# Substitutions in an antibody against carbon monoxide dehydrogenase

Our target was carbon monoxide dehydrogenase from a Deltaproteobacteria bacterium.

Target sequence, possibly a single domain: MHFGGISLQFQKEVEILAPREKVWQFIWDVDRFIACVPGCKEAKTIEEGKRYSATMVEKVGPFKVEFPTTIEVLEREELTHIKAQASGADNKIGSRMKLDLDVNLREQGDKTILGFVAGVDILGKLAALGHGIIKRKADQVLDEFAQAVKTKLEGDR

Starting antibody Fv, numbered sequentially along each chain: VH: QVQLQQSGPGLVKPSQTLSLTCGISGDSLTSLFVSWNWLRQSPSRGLEWLGRTALGIAASNDYAVSMKSRITINPDTSRNQFSLQLNSVTPEDTAVYYCARYQVDVGREGAFAFDVWGRGTLVTVSS VL: QSVLTQPPSASGTPGQRVTISCSGSSSNIGLNGVNWYQQVPGKPPKLLIYYNNKRPSGVSDRFSGSKSGTSASLAISGLQSEDEADYYCEAWDQDTDENVFGGGTKLTVL

All structures were computer models, and effects on binding were predicted from them rather than measured.

## Trial 1

We begin with heavy-chain Ala58 to Tyr and light-chain Leu31 to Lys, whose predicted effect on binding was favorable. In CDR-H2, alanine had only grazed target Lys64. Tyrosine packed against target Lys64, Lys92 and Ile93 and hydrogen-bonded to Asp90, so its reach and polar tip probably helped.

Light-chain Lys31 made no steady contact, but light-chain Tyr51 gained a hydrogen bond to target Arg136. With both substitutions, this design became the current lead.

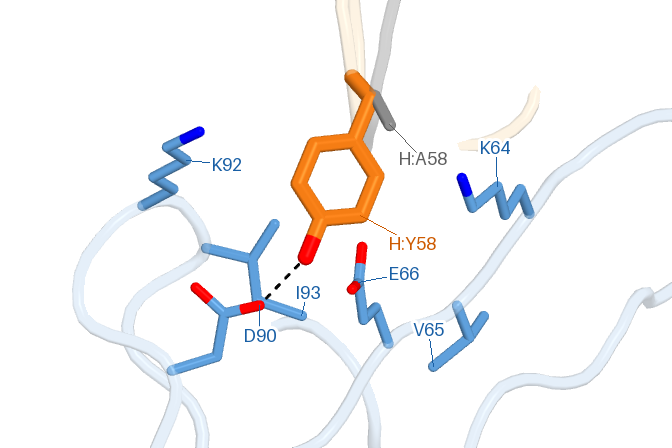
Heavy-chain Ala58 to Tyr, with the old side chain gray, the new one orange, and target residues including Lys64, Asp90 and Ile93 blue. Each close-up shows one of several predicted models, with close polar atoms joined by dashes; the text follows the consensus of the predictions, so the two can differ.

## Trial 2

With heavy-chain Val34 to Phe and Gly110 to Ala included, the binder was expected to fall far short of the current lead. Val34 had lightly touched target Phe63, and Gly110 had brushed target Ile133 and Arg136. The variant could not be placed reliably, so crowding by the larger side chains is only a guess. Neither was kept.

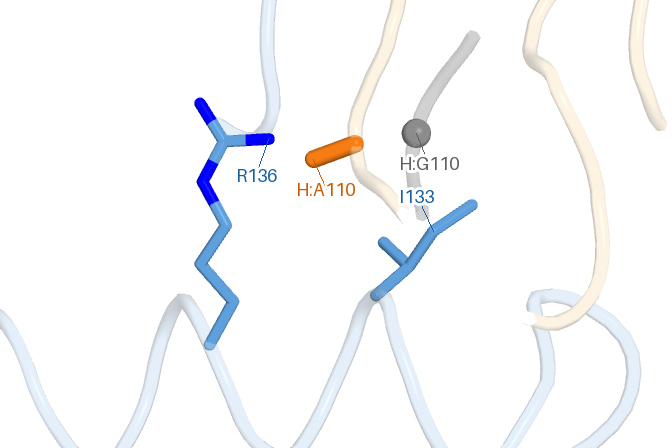
Heavy-chain Gly110 to Ala beside target Ile133 and Arg136.

## Trial 3

Under heavy-chain Tyr58 to Gly and Glu109 to Gly, predicted binding was roughly preserved. Notice what went missing: the tyrosine's packing and hydrogen bond, and the glutamate's salt bridge to target Arg136. The contacts do not explain why this was tolerated. The current lead stayed as it was.

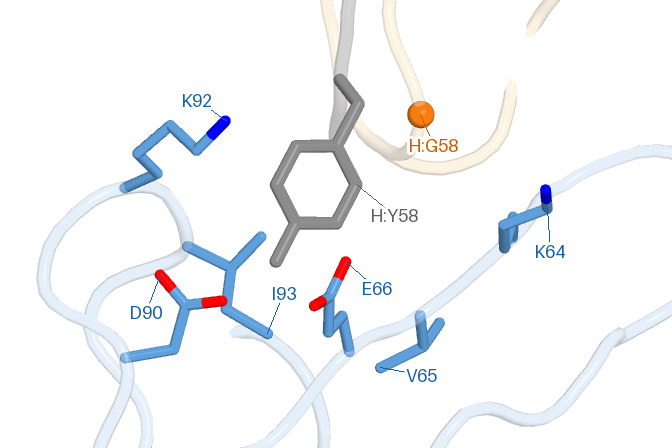
Heavy-chain Tyr58 to Gly near target Lys64, Asp90 and Ile93.

## Trial 4

Next came heavy-chain Ser35 to Ala and light-chain Trp92 to Tyr, and the result was modelled as a tighter binder than the current lead. In CDR-H1, alanine packed against target Phe63, which serine had scarcely touched; a nonpolar methyl group plausibly suited that ring better. In CDR-L3, tyrosine covered target Gly61 and Pro62 as tryptophan had. Both were carried forward, and we cannot credit either alone.

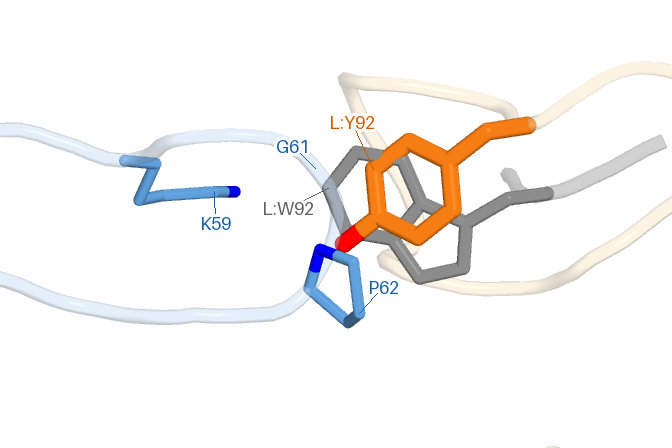
Light-chain Trp92 to Tyr with target Lys59, Gly61 and Pro62.

## Trial 5

As far as predicted binding went, heavy-chain Arg52 to Leu and Phe112 to Val, with light-chain Lys31 to Phe, were severely detrimental. Arg52 had rested on target Pro62, Phe112 on target Val60, Gly61 and Phe63, and Lys31 had by now formed a salt bridge with target Glu144. No dependable structure emerged, so we can only suspect the loss of those interactions. All three were dropped.

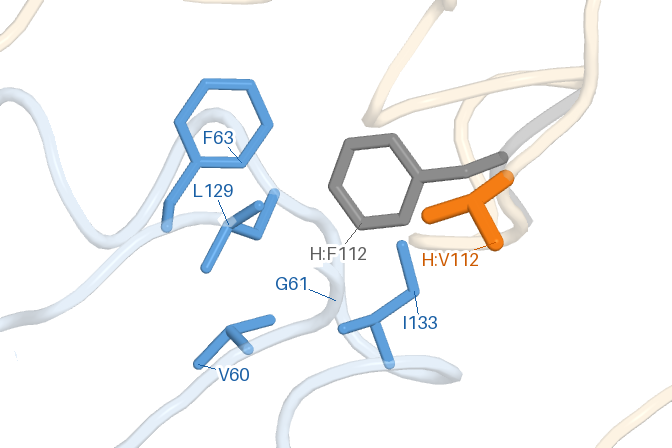
Heavy-chain Phe112 to Val, laid onto the earlier design's pose, with target Val60, Phe63 and Leu129.

## Trial 6

For heavy-chain Ile57 to Gly and Ala111 to Gly, the computed effect was strongly favorable. Position 57 gave up its packing against target Ile93, while position 111 still only skimmed target Ile133 and Arg136.

The gains lay elsewhere in the heavy chain. Leu32 now met target Ile93, Tyr58 packed against target Asp90, and Arg108 formed a backbone-to-backbone hydrogen bond with target Gly132. Perhaps the small, flexible glycines let the loops settle closer. Both joined the current lead.

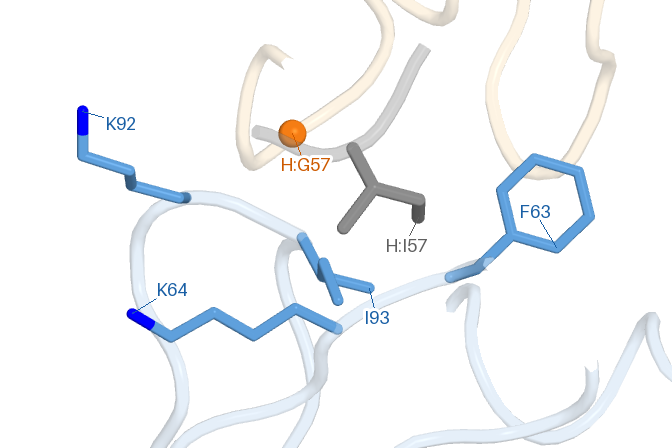
Heavy-chain Ile57 to Gly near target Phe63, Lys64, Lys92 and Ile93.

## Trial 7

Carrying heavy-chain Tyr58 to Gly and Phe112 to Leu, the binder was predicted to underperform the current lead. Glycine retained only a faint touch on target Lys64. Leucine, in CDR-H3, held target Phe63 and Leu129 but lost Val60 and Gly61. The antibody also shifted, breaking backbone hydrogen bonds with target Gly132 and Arg136. One or both rings may have steadied it, and both stayed.

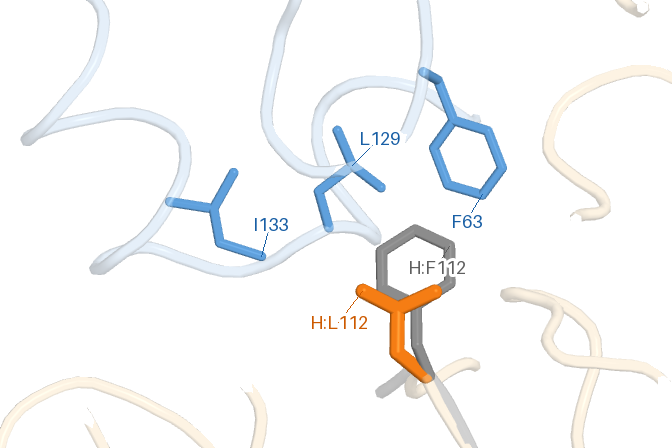
Heavy-chain Phe112 to Leu, the old binder laid onto the new pose, with target Phe63, Leu129 and Ile133.

## Trial 8

Under heavy-chain Ala35 to Ile and Tyr102 to Lys, modelled binding was greatly impaired. Isoleucine reached target Pro62 as well as Phe63, but lysine lost the tyrosine's packing on that proline and found no steady partner. The antibody moved, shedding contacts with target Ile93, Leu129 and Ile133 while gaining others. Extra bulk, or a charge beside a nonpolar patch, could have been responsible. The pair was discarded.

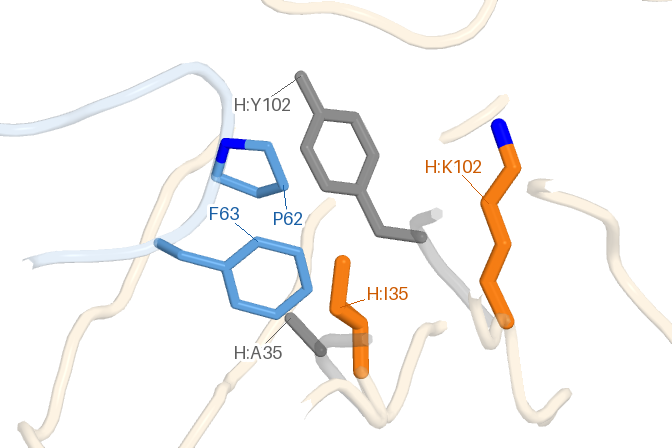
Heavy-chain Ala35 to Ile and Tyr102 to Lys around target Pro62 and Phe63.

## Trial 9

Then came heavy-chain Ala54 to Ile, Val104 to Ser and Glu109 to Asp, giving a binder predicted to be tighter than the current lead. Isoleucine extended position 54's packing from target Phe63 onto Pro62. Aspartate formed a salt bridge with target Arg136, which the glutamate by then only grazed. These gains apparently outweighed any cost of serine losing the valine's packing on target Ile133. All three were kept.

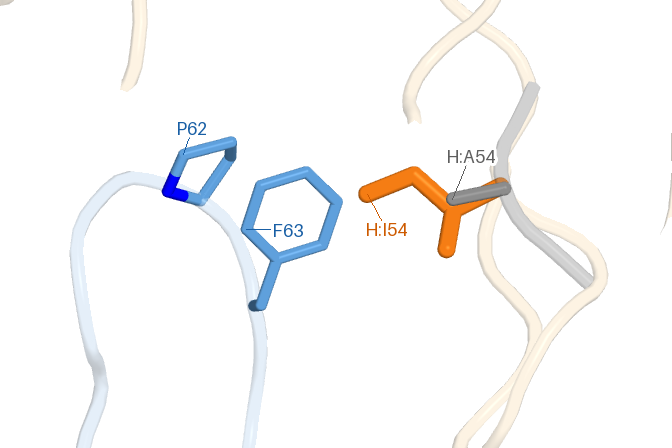
Heavy-chain Ala54 to Ile beside target Pro62 and Phe63.

## Trial 10

In terms of computed binding, heavy-chain Tyr58 to Leu with light-chain Lys31 to Ser was highly detrimental. Tyrosine had spanned target Lys64, Val65, Glu66, Asp90, Lys92 and Ile93. Leucine kept only Lys64, the hydrogen bond vanished, and the antibody shifted. Light-chain position 31 merely traded one glancing contact for another, making the tyrosine the likelier loss, although trial 3 had tolerated its removal from an earlier design. The current lead stood.

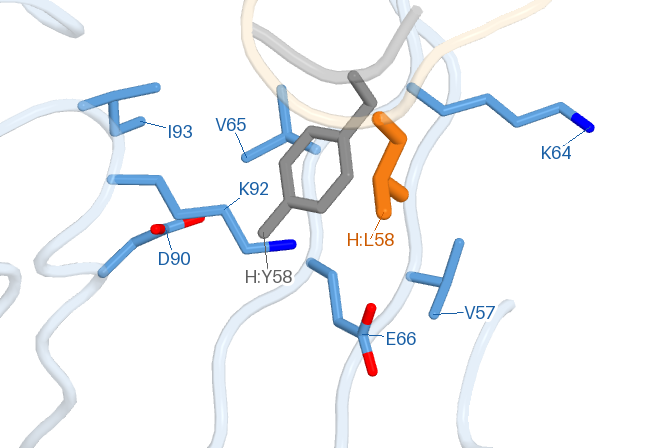
Heavy-chain Tyr58 to Leu among target Lys64, Glu66, Asp90 and Ile93.

## Trial 11

For heavy-chain Phe112 to Leu, with light-chain Tyr92 to Asp and Gln94 to Asp, the prediction was unfavorable. Leucine lost target Gly61 and Leu129. Asp92 hardly reached target Gly61 and Pro62, where tyrosine had packed, and Asp94 lost a faint contact with target Gln140. Broad rings probably covered the target's uncharged turn better than these smaller replacements. None was retained.

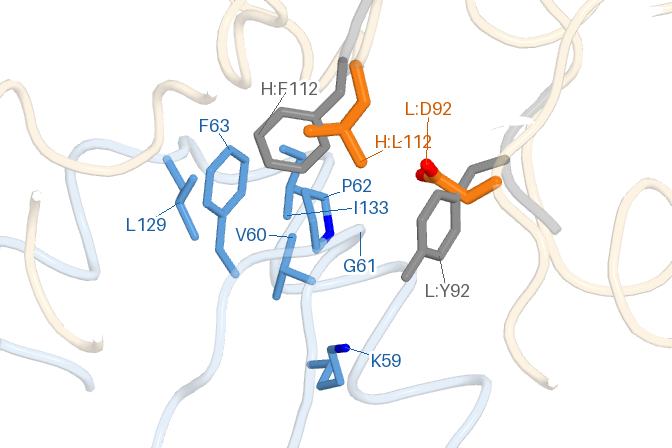
Heavy-chain Phe112 to Leu and light-chain Tyr92 to Asp with target Gly61, Pro62, Phe63 and Leu129.

## Trial 12

With heavy-chain Asp105 to Pro and light-chain Tyr51 to Phe, the binder was expected to track the current lead closely. Position 105 had no steady target contact before or after. In CDR-L2, phenylalanine lost the hydrogen bond to target Arg136 but still packed against it, suggesting that the hydroxyl was dispensable. Neither substitution was adopted.

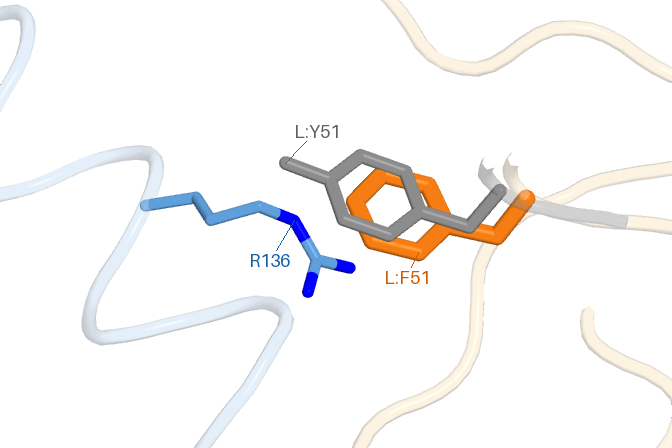
Light-chain Tyr51 to Phe beside target Arg136.

## Trial 13

Under heavy-chain Tyr58 to Asp and light-chain Lys31 to Arg, predicted binding was badly impaired. Yet both made salt bridges: aspartate with target Lys92, and arginine with target Glu144. Aspartate, however, gave up most of the tyrosine's packing and its hydrogen bond, and put negative charge near target Glu66. Those costs seemingly dominated, and the current lead remained.

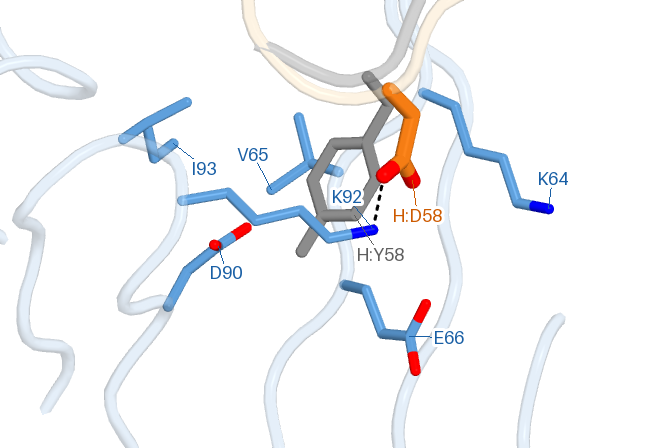
Heavy-chain Tyr58 to Asp near target Lys64, Glu66, Asp90 and Lys92.

## Trial 14

Here the substitutions were heavy-chain Tyr58 to Phe and Phe112 to Trp, and the modelled binder was much looser than the current lead. Phe58 lost the hydrogen bond to target Asp90 and the packing on Ile93. Trp112 touched the same target residues as its predecessor. The missing hydroxyl may have mattered, or the larger ring may have fitted poorly. Neither change was kept.

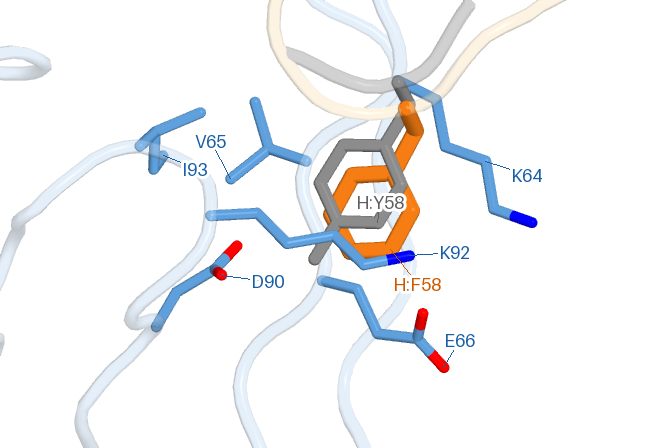
Heavy-chain Tyr58 to Phe with target Lys64, Asp90 and Ile93.

## What the predictions favored

The best design came from trial 9 and was predicted to bind far better than the start, with a confidently modelled interface.

Its sequence: VH: QVQLQQSGPGLVKPSQTLSLTCGISGDSLTSLFVAWNWLRQSPSRGLEWLGRTILGGYASNDYAVSMKSRITINPDTSRNQFSLQLNSVTPEDTAVYYCARYQSDVGRDGGFAFDVWGRGTLVTVSS VL: QSVLTQPPSASGTPGQRVTISCSGSSSNIGKNGVNWYQQVPGKPPKLLIYYNNKRPSGVSDRFSGSKSGTSASLAISGLQSEDEADYYCEAYDQDTDENVFGGGTKLTVL

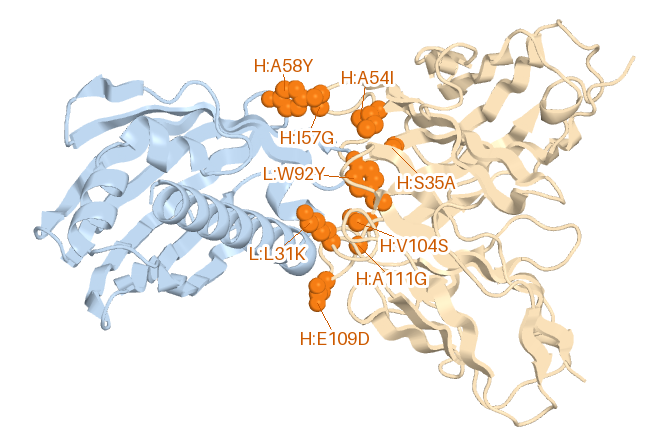
The whole final complex, with the target pale blue, the binder pale orange, and side chains that differ from the start as orange spheres.

So what did this target want? Since substitutions always came in groups, our answer for each position is an inference. The predictions favored nonpolar cover over target Val60 through Phe63: rings at heavy-chain Tyr102 and Phe112 and light-chain Tyr92, with a small alanine at heavy-chain 35 and a larger isoleucine at 54. Heavy-chain Phe33 and Phe112 also reached the target helix around Leu129.

They favored tyrosine at heavy-chain 58, packing broadly and hydrogen-bonding to target Asp90, particularly once heavy-chain 57 and 111 were glycines. Acidic side chains completed the interface, with heavy-chain Asp109 paired to target Arg136 and the untested light-chain Asp97 to target Lys59.

The predictions generally disfavored combinations that swapped those central rings for smaller or charged side chains, or added bulk at heavy-chain 34, 35, 110 or 112. New salt bridges did not appear to repay the loss of broad aromatic packing.